# Fitting a nanobody to an excisionase family protein

The surface this nanobody covers is made of helices and adjoining loops, with exposed leucine, isoleucine and aromatic side chains among backbone groups available for hydrogen bonding. It belongs to an excisionase family DNA-binding protein from Actinomycetes.

Target sequence: MNERYLSVVQVAELLGTTVRFPRRLVEERRITYVKVGRHVRIPESAVYAFIAANTFEPRRRGLVAA

Starting binder: DVQLVESGGGLVQPGGSLRLSCAASGFTDDDYTDGWFRQAPGKEREFIGTIRSTGGTTWYAVSEKGRFTISRDNSKNTLYLQMNSLRPEDTAVYYCARLVHRGGRIDGVYWGQGTLVTVSS

Every structure and effect described here comes from computer prediction of the interface, not from measurement. Each trial makes replacements in the template, the best binder so far. Residues are numbered sequentially along each chain, without an antibody numbering scheme, and CDR1 to CDR3 are the binder's variable loops.

## Trial 1

Q: In CDR3, His101 hydrogen-bonds to the target backbone at Leu15 and Gly16, while Arg105 rests on target Phe21. What follows from changing histidine 101 to tryptophan and arginine 105 to aspartate?

A: The modelled interface improves greatly, and this variant becomes the template. The binder shifts, with Trp101 lying against target Leu15, Thr17 and Phe21. Asp105 keeps the Phe21 contact and forms salt bridges to target Arg24 and Arg30. Framework Phe47 also gains target Glu44, Val47 and Tyr48, though some contacts elsewhere are lost. A broader ring and a complementary charge plausibly both help, but their shares cannot be separated.

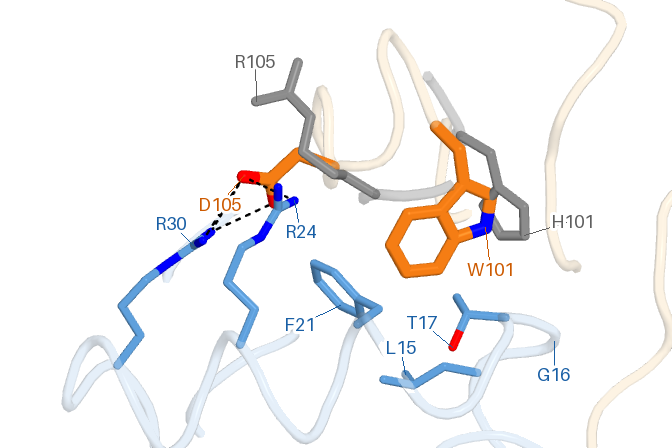
Histidine 101 to tryptophan and arginine 105 to aspartate, with old side chains gray, new ones orange, and target residues including Leu15, Phe21, Arg24 and Arg30 blue. Only one of the repeated predictions is pictured each time, with dashes for its possible hydrogen bonds; some don't hold up in repeat predictions, and the text doesn't count them.

## Trial 2

Q: Trp101 covers target Leu15, Thr17 and Phe21, and Asp105 pairs with target Arg24 and Arg30. How does the binder fare on changing tryptophan 101 to arginine and aspartate 105 to glycine?

A: It is predicted to bind far worse. Arg101 hydrogen-bonds to the backbone of target Gly16, while Gly105 only grazes Thr17 and Phe21. New hydrogen bonds from binder Gly104 to target Thr18 apparently cannot make up for the lost ring packing and salt bridges.

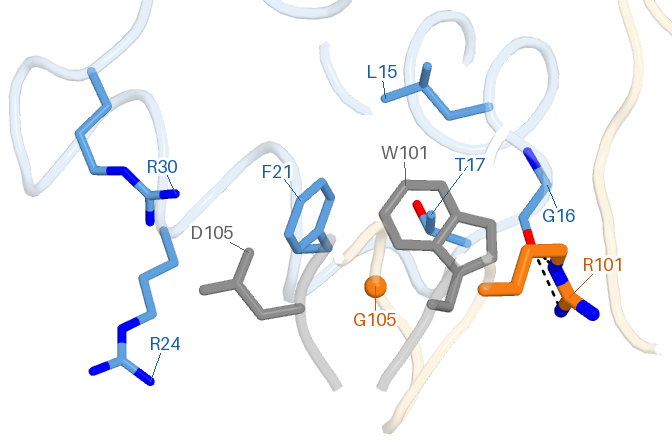
Tryptophan 101 to arginine and aspartate 105 to glycine, beside target Gly16, Phe21, Arg24 and Arg30.

## Trial 3

Q: Gly108 in CDR3 makes only glancing contact with target Asn54 and Phe56. What is the effect of glycine 108 to lysine?

A: The replacement is predicted to be beneficial and joins the template. Lys108 lies against target Phe56, probably using the hydrocarbon part of its side chain to cover ring surface that glycine cannot reach.

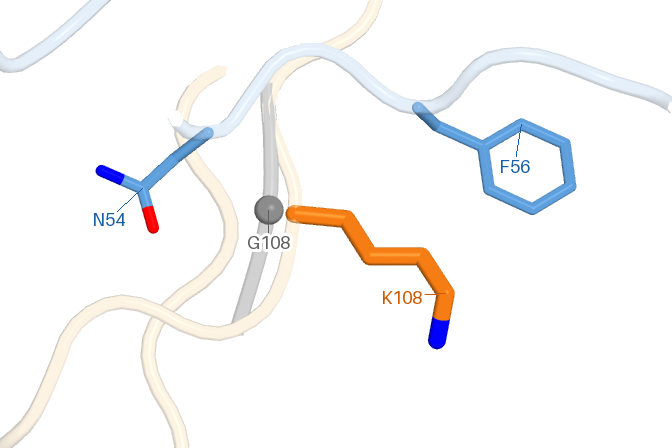
Glycine 108 to lysine, with target Asn54 and Phe56.

## Trial 4

Q: Leu99 in CDR3 touches target Ile51. How does the calculation treat leucine 99 to histidine?

A: It is strongly disfavored, and the binder cannot be placed reliably, so its new contacts are unknown. A polar ring may be a poor partner for the nonpolar isoleucine.

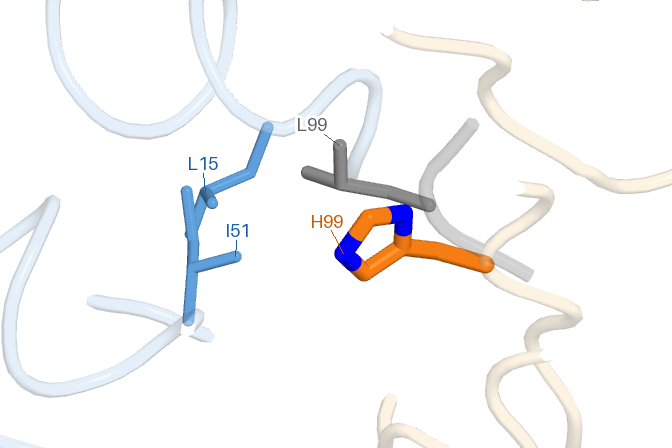
Leucine 99 to histidine, near target Leu15 and Ile51.

## Trial 5

Q: Trp101 sits on target Leu15, Thr17 and Phe21. Val109, also in CDR3, touches target Ile51 and Asn54 and pairs its backbone with Asn54 and Phe56. What comes of tryptophan 101 to arginine with valine 109 to leucine?

A: A much weaker binder is expected, and no dependable pose emerges. Lost aromatic packing, disturbed backbone pairing or both could be responsible.

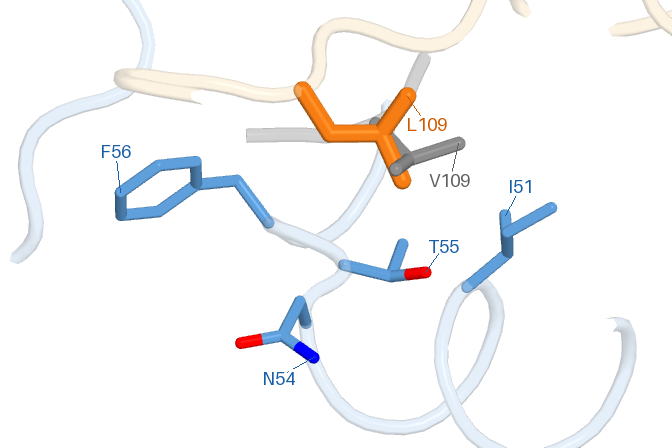
Valine 109 to leucine, among target Ile51, Asn54, Thr55 and Phe56.

## Trial 6

Q: Val109 runs alongside target Ile51, Asn54 and Phe56, and its neighbor Tyr110 also meets Phe56. What happens with valine 109 to tyrosine and tyrosine 110 to valine?

A: The modelled interface deteriorates sharply, leaving the binder's position uncertain. Tyrosine may be too large where the two backbones meet, although this swap does not isolate either replacement.

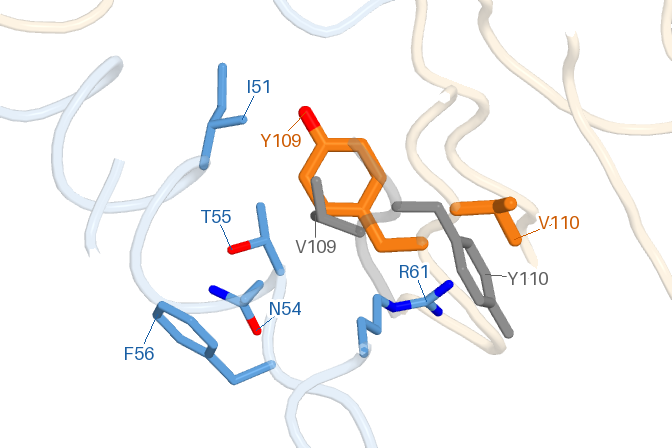
Valine 109 to tyrosine and tyrosine 110 to valine, near target Ile51, Asn54 and Phe56.

## Trial 7

Q: The side chain of Val109 rests against target Ile51 and Asn54. What does valine 109 to leucine do on its own?

A: Predicted binding is far worse, with no trustworthy arrangement of the complex. Both residues are hydrophobic, so shape is the likely issue. Valine is shorter and branches next to the backbone, which suits an extended chain pairing with another.

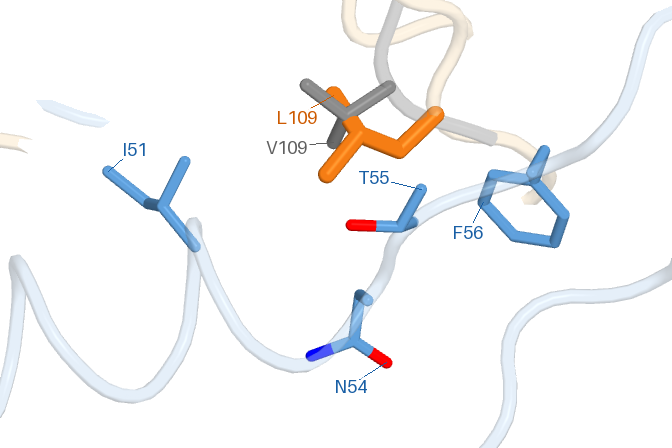
Valine 109 to leucine, with target Ile51, Asn54 and Phe56.

## Trial 8

Q: Trp59 in CDR2 covers target Glu13 and Leu14, while Asp105 bridges to target Arg24 and Arg30. What results from tryptophan 59 to leucine plus aspartate 105 to tyrosine?

A: The pair is predicted to be highly deleterious, and the pose is unresolved. One replacement shrinks a packing surface and the other removes a charge, so either might account for the loss.

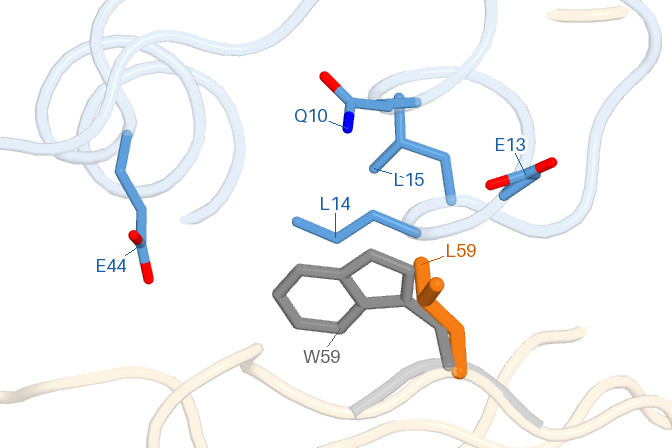
Tryptophan 59 to leucine, overlaid on the template's pose near target Glu13, Leu14 and Glu44.

## Trial 9

Q: Lys108 leans on target Phe56. How does lysine 108 to isoleucine compare?

A: The calculation heavily disfavors it and finds no convincing placement. Hydrophobicity alone seems insufficient here, and lysine's reach, flexibility or charge may matter.

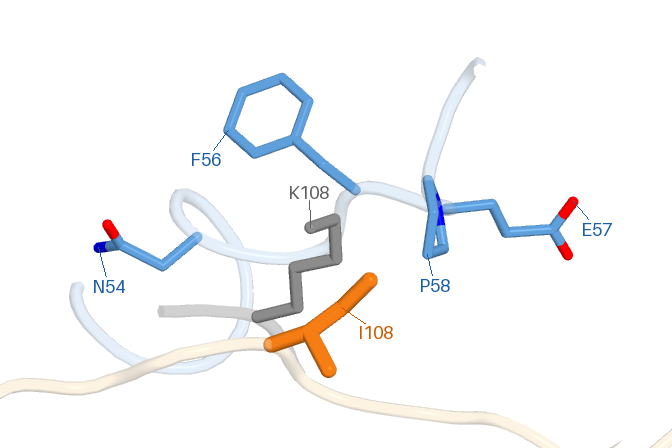
Lysine 108 to isoleucine, near target Asn54, Phe56, Glu57 and Pro58.

## Trial 10

Q: Ile106 in CDR3 contacts target Phe50 and Asn54. What is expected of isoleucine 106 to leucine?

A: This variant is expected to be a weaker binder. Leu106 touches the same target residues, so the contacts do not explain the difference, though altered branching might loosen the fit.

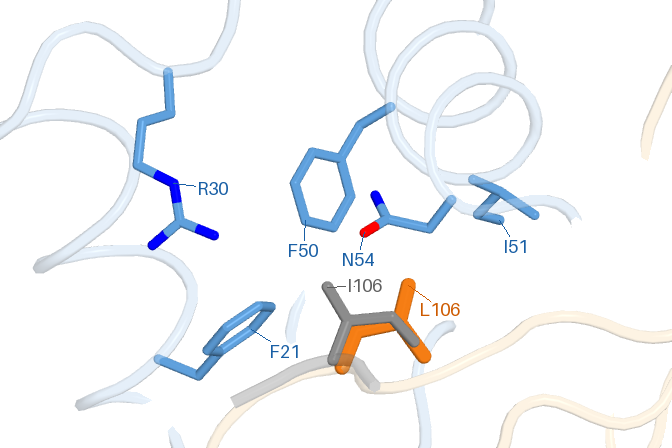
Isoleucine 106 to leucine, beside target Phe21, Phe50 and Asn54.

## Trial 11

Q: Asp105 engages target Phe21, Arg24 and Arg30, and Lys108 meets target Phe56. What follows from aspartate 105 to arginine and lysine 108 to glycine, which restore the starting residues?

A: The modelled interface deteriorates greatly, and no reliable pose remains. Trp101 alone thus appears unable to sustain the template's advantage. Arg105 may be repelled by the target's arginines, and Gly108 has no side chain to offer Phe56.

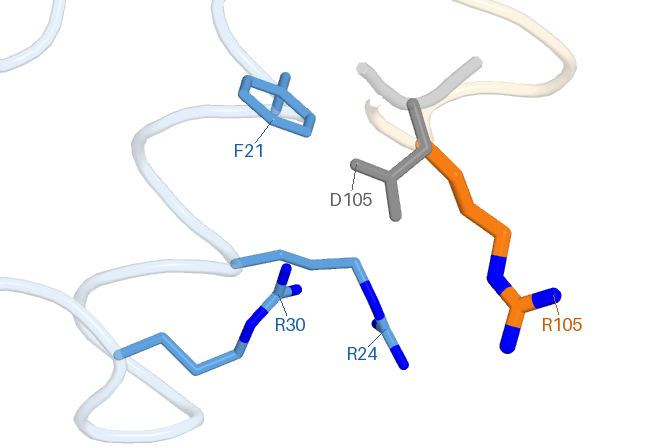
Aspartate 105 to arginine, with target Phe21, Arg24 and Arg30.

## Trial 12

Q: Asp105 reaches target Phe21, Arg24 and Arg30, while Val109 sits against target Ile51 and Asn54. What about aspartate 105 to glutamate with valine 109 to threonine?

A: The variant is predicted to bind worse. Glu105 retains only the salt bridge to target Arg30. Thr109 preserves the backbone pairing and adds a hydrogen bond to the backbone of target Ile51, but loses the packing against Asn54. The acid's extra length or threonine's polarity could explain the decline.

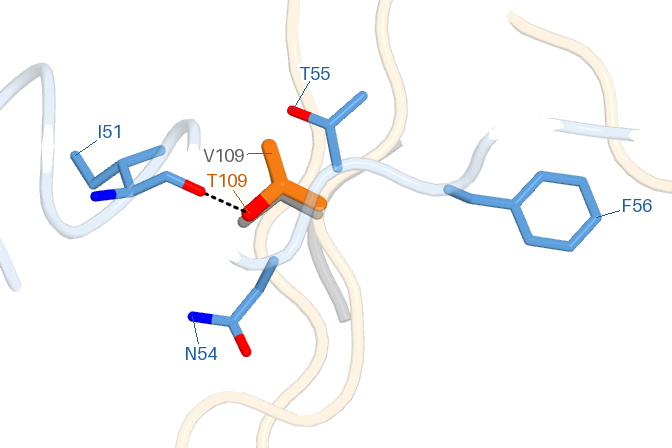
Valine 109 to threonine, beside target Ile51, Asn54 and Phe56.

## Trial 13

Q: Trp101 spans target Leu15, Thr17 and Phe21. How does tryptophan 101 to phenylalanine fare?

A: It is strongly disfavored by the calculation. Phe101 touches target Leu15, Gly16 and Thr17 but misses Phe21. Other contacts rearrange, with binder Leu99 losing target Ile51 and binder Gly104 losing target Arg24. Tryptophan's larger ring system is probably needed to cover the whole patch.

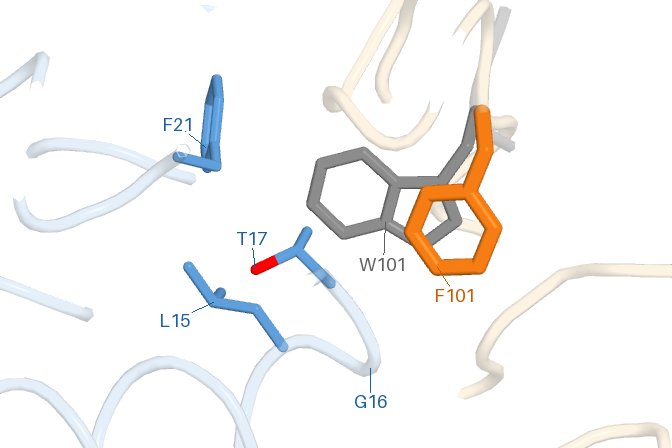
Tryptophan 101 to phenylalanine, with target Leu15, Gly16, Thr17 and Phe21.

## Trial 14

Q: Tyr110 lies against target Phe56. What does tyrosine 110 to valine do alone?

A: It is predicted to be about neutral, and the template keeps Tyr110. Val110 still touches target Phe56, suggesting that this contact needs no aromatic ring. That points to Tyr109 as the likelier problem in trial 6.

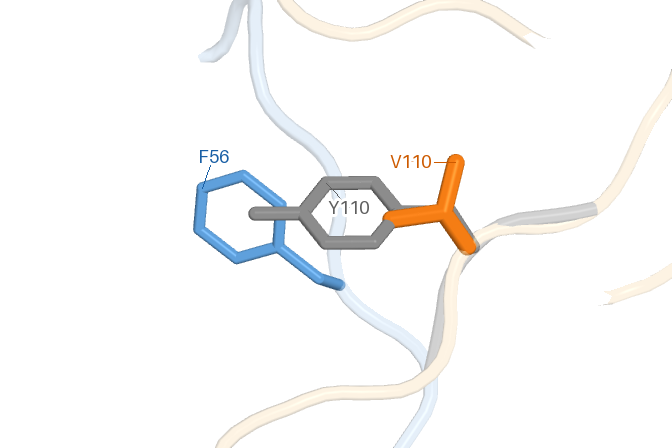
Tyrosine 110 to valine, next to target Phe56.

## Trial 15

Q: Asp105 pairs with target Arg24 and Arg30, and Tyr110 contacts target Phe56. What comes of aspartate 105 to glutamine and tyrosine 110 to asparagine?

A: The result is expected to be a far weaker binder, with no well-defined pose. Glutamine cannot form salt bridges, and asparagine offers little nonpolar surface. Either could matter, since tolerance of valine at 110 need not extend to an amide.

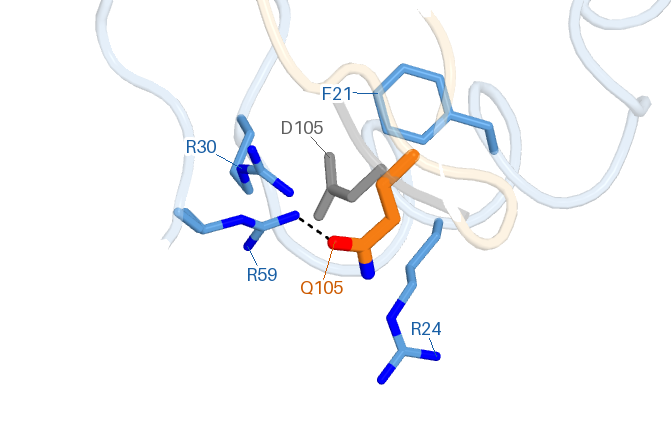
Aspartate 105 to glutamine, near target Phe21, Arg24 and Arg30.

## Trial 16

Q: The backbone of Gly104 in CDR3 hydrogen-bonds to target Arg24. What is the effect of glycine 104 to leucine?

A: The replacement is predicted to be very deleterious, and the complex is too uncertain to show new contacts. Glycine may allow a loop shape, or a close approach to the target, that a bulky side chain prevents.

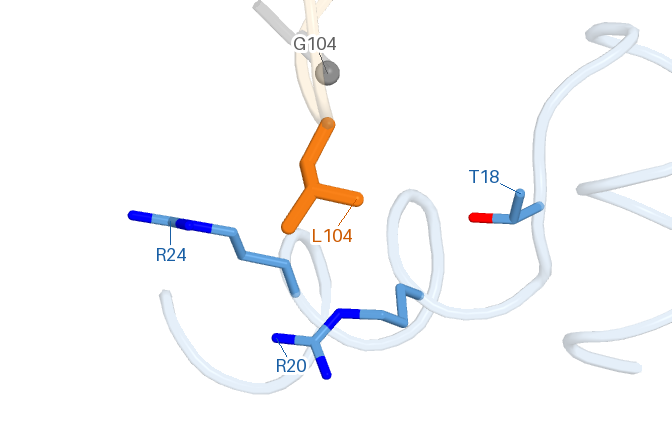
Glycine 104 to leucine, with target Thr18, Arg20 and Arg24.

## Trial 17

Q: Leu99 meets target Ile51, and Gly104 bonds through its backbone to target Arg24. What happens with leucine 99 to valine and glycine 104 to tryptophan?

A: Much worse binding is predicted, without a credible pose. This agrees with position 104 having little tolerance for bulk, although shortening residue 99 may contribute.

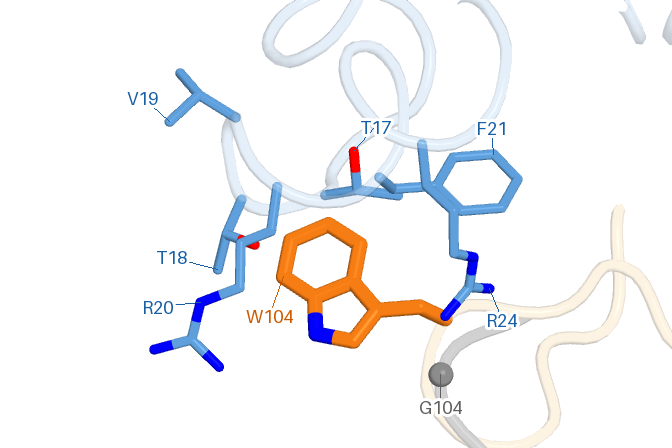
Glycine 104 to tryptophan, overlaid on the template's pose near target Thr18, Phe21 and Arg24.

## Trial 18

Q: Thr33 in CDR1 touches target Leu15 and hydrogen-bonds to its backbone, while Tyr110 rests on target Phe56. What results from threonine 33 to leucine with tyrosine 110 to valine?

A: The modelled interface deteriorates severely, and the binder's placement is doubtful. Because Val110 alone is about neutral, Leu33 is the probable cause. It adds bulk and lacks threonine's hydrogen-bonding hydroxyl.

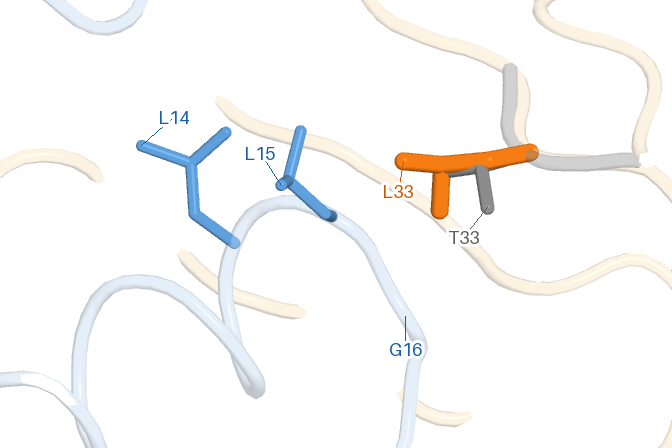
Threonine 33 to leucine, overlaid on the template's pose beside target Leu14, Leu15 and Gly16.

## Trial 19

Q: Val109 adjoins target Ile51 and Asn54, and Tyr110 adjoins target Phe56. How does the binder respond to valine 109 to leucine with tyrosine 110 to histidine?

A: The calculation strongly disfavors the pair and settles on no clear pose. Leu109 alone is enough for such a loss in trial 7, so little can be inferred about His110.

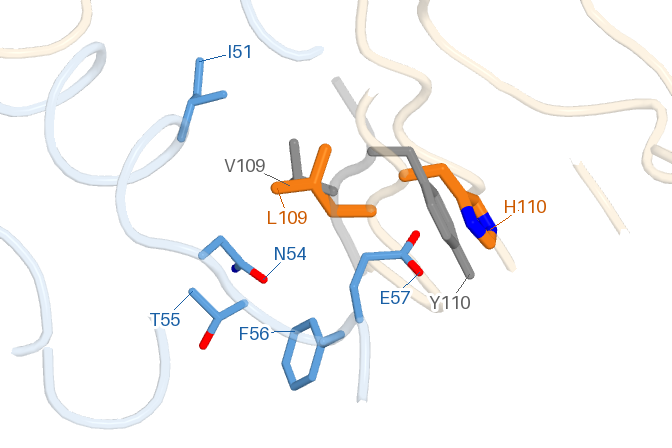
Valine 109 to leucine and tyrosine 110 to histidine, near target Ile51, Asn54 and Phe56.

## The resulting design

The best design is the template from trial 3, which carries histidine 101 to tryptophan, arginine 105 to aspartate and glycine 108 to lysine. It is predicted to bind far better than the starting binder, although confidence in its modelled interface is moderate.

Final binder: DVQLVESGGGLVQPGGSLRLSCAASGFTDDDYTDGWFRQAPGKEREFIGTIRSTGGTTWYAVSEKGRFTISRDNSKNTLYLQMNSLRPEDTAVYYCARLVWRGGDIDKVYWGQGTLVTVSS

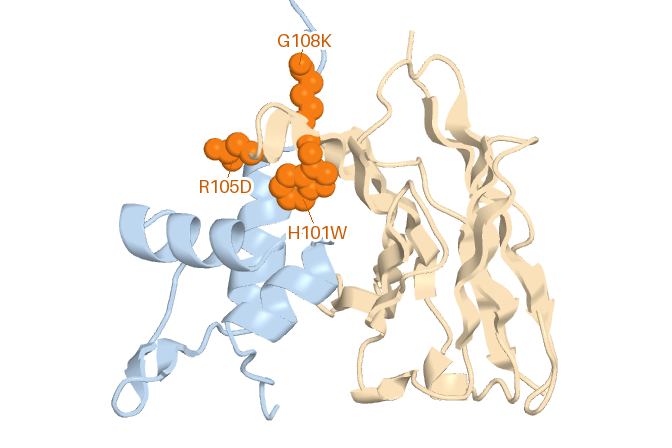
The whole final complex, with the target pale blue, the binder pale orange and the side chains that differ from the start as orange spheres.

## What this target wants from a binder

The predictions favor a CDR3 that engages two parts of the target. At the first, they favor tryptophan at binder position 101 to span target Leu15, Thr17 and Phe21, glycine at 104, and a short acid at 105 facing target Arg24 and Arg30. The case for aspartate rests on its salt bridges and on paired replacements, since position 105 is never changed alone.

At the second, from target Phe50 to Phe56, they favor closely fitting aliphatic side chains on the binder: Leu99, Ile106 and Val109, whose backbone pairs with the target's. Lysine is preferred over glycine or isoleucine at 108, while 110 accepts tyrosine or valine.

Outside CDR3, the small, polar Thr33 appears worth keeping. Binder Thr50, Arg52 and Trp59 cover the target around Leu14 and Gly16, and framework Phe37, Arg45, Phe47 and Trp111 gather around target Tyr48, though none is tested alone.

The predictions argue against bulk at binder positions 33, 104 and 109, a polar ring at 99, a smaller ring at 101 and loss of the negative charge at 105. Even conservative hydrophobic replacements are disfavored at 106 and 109, so side chains should match this surface in shape as well as chemistry.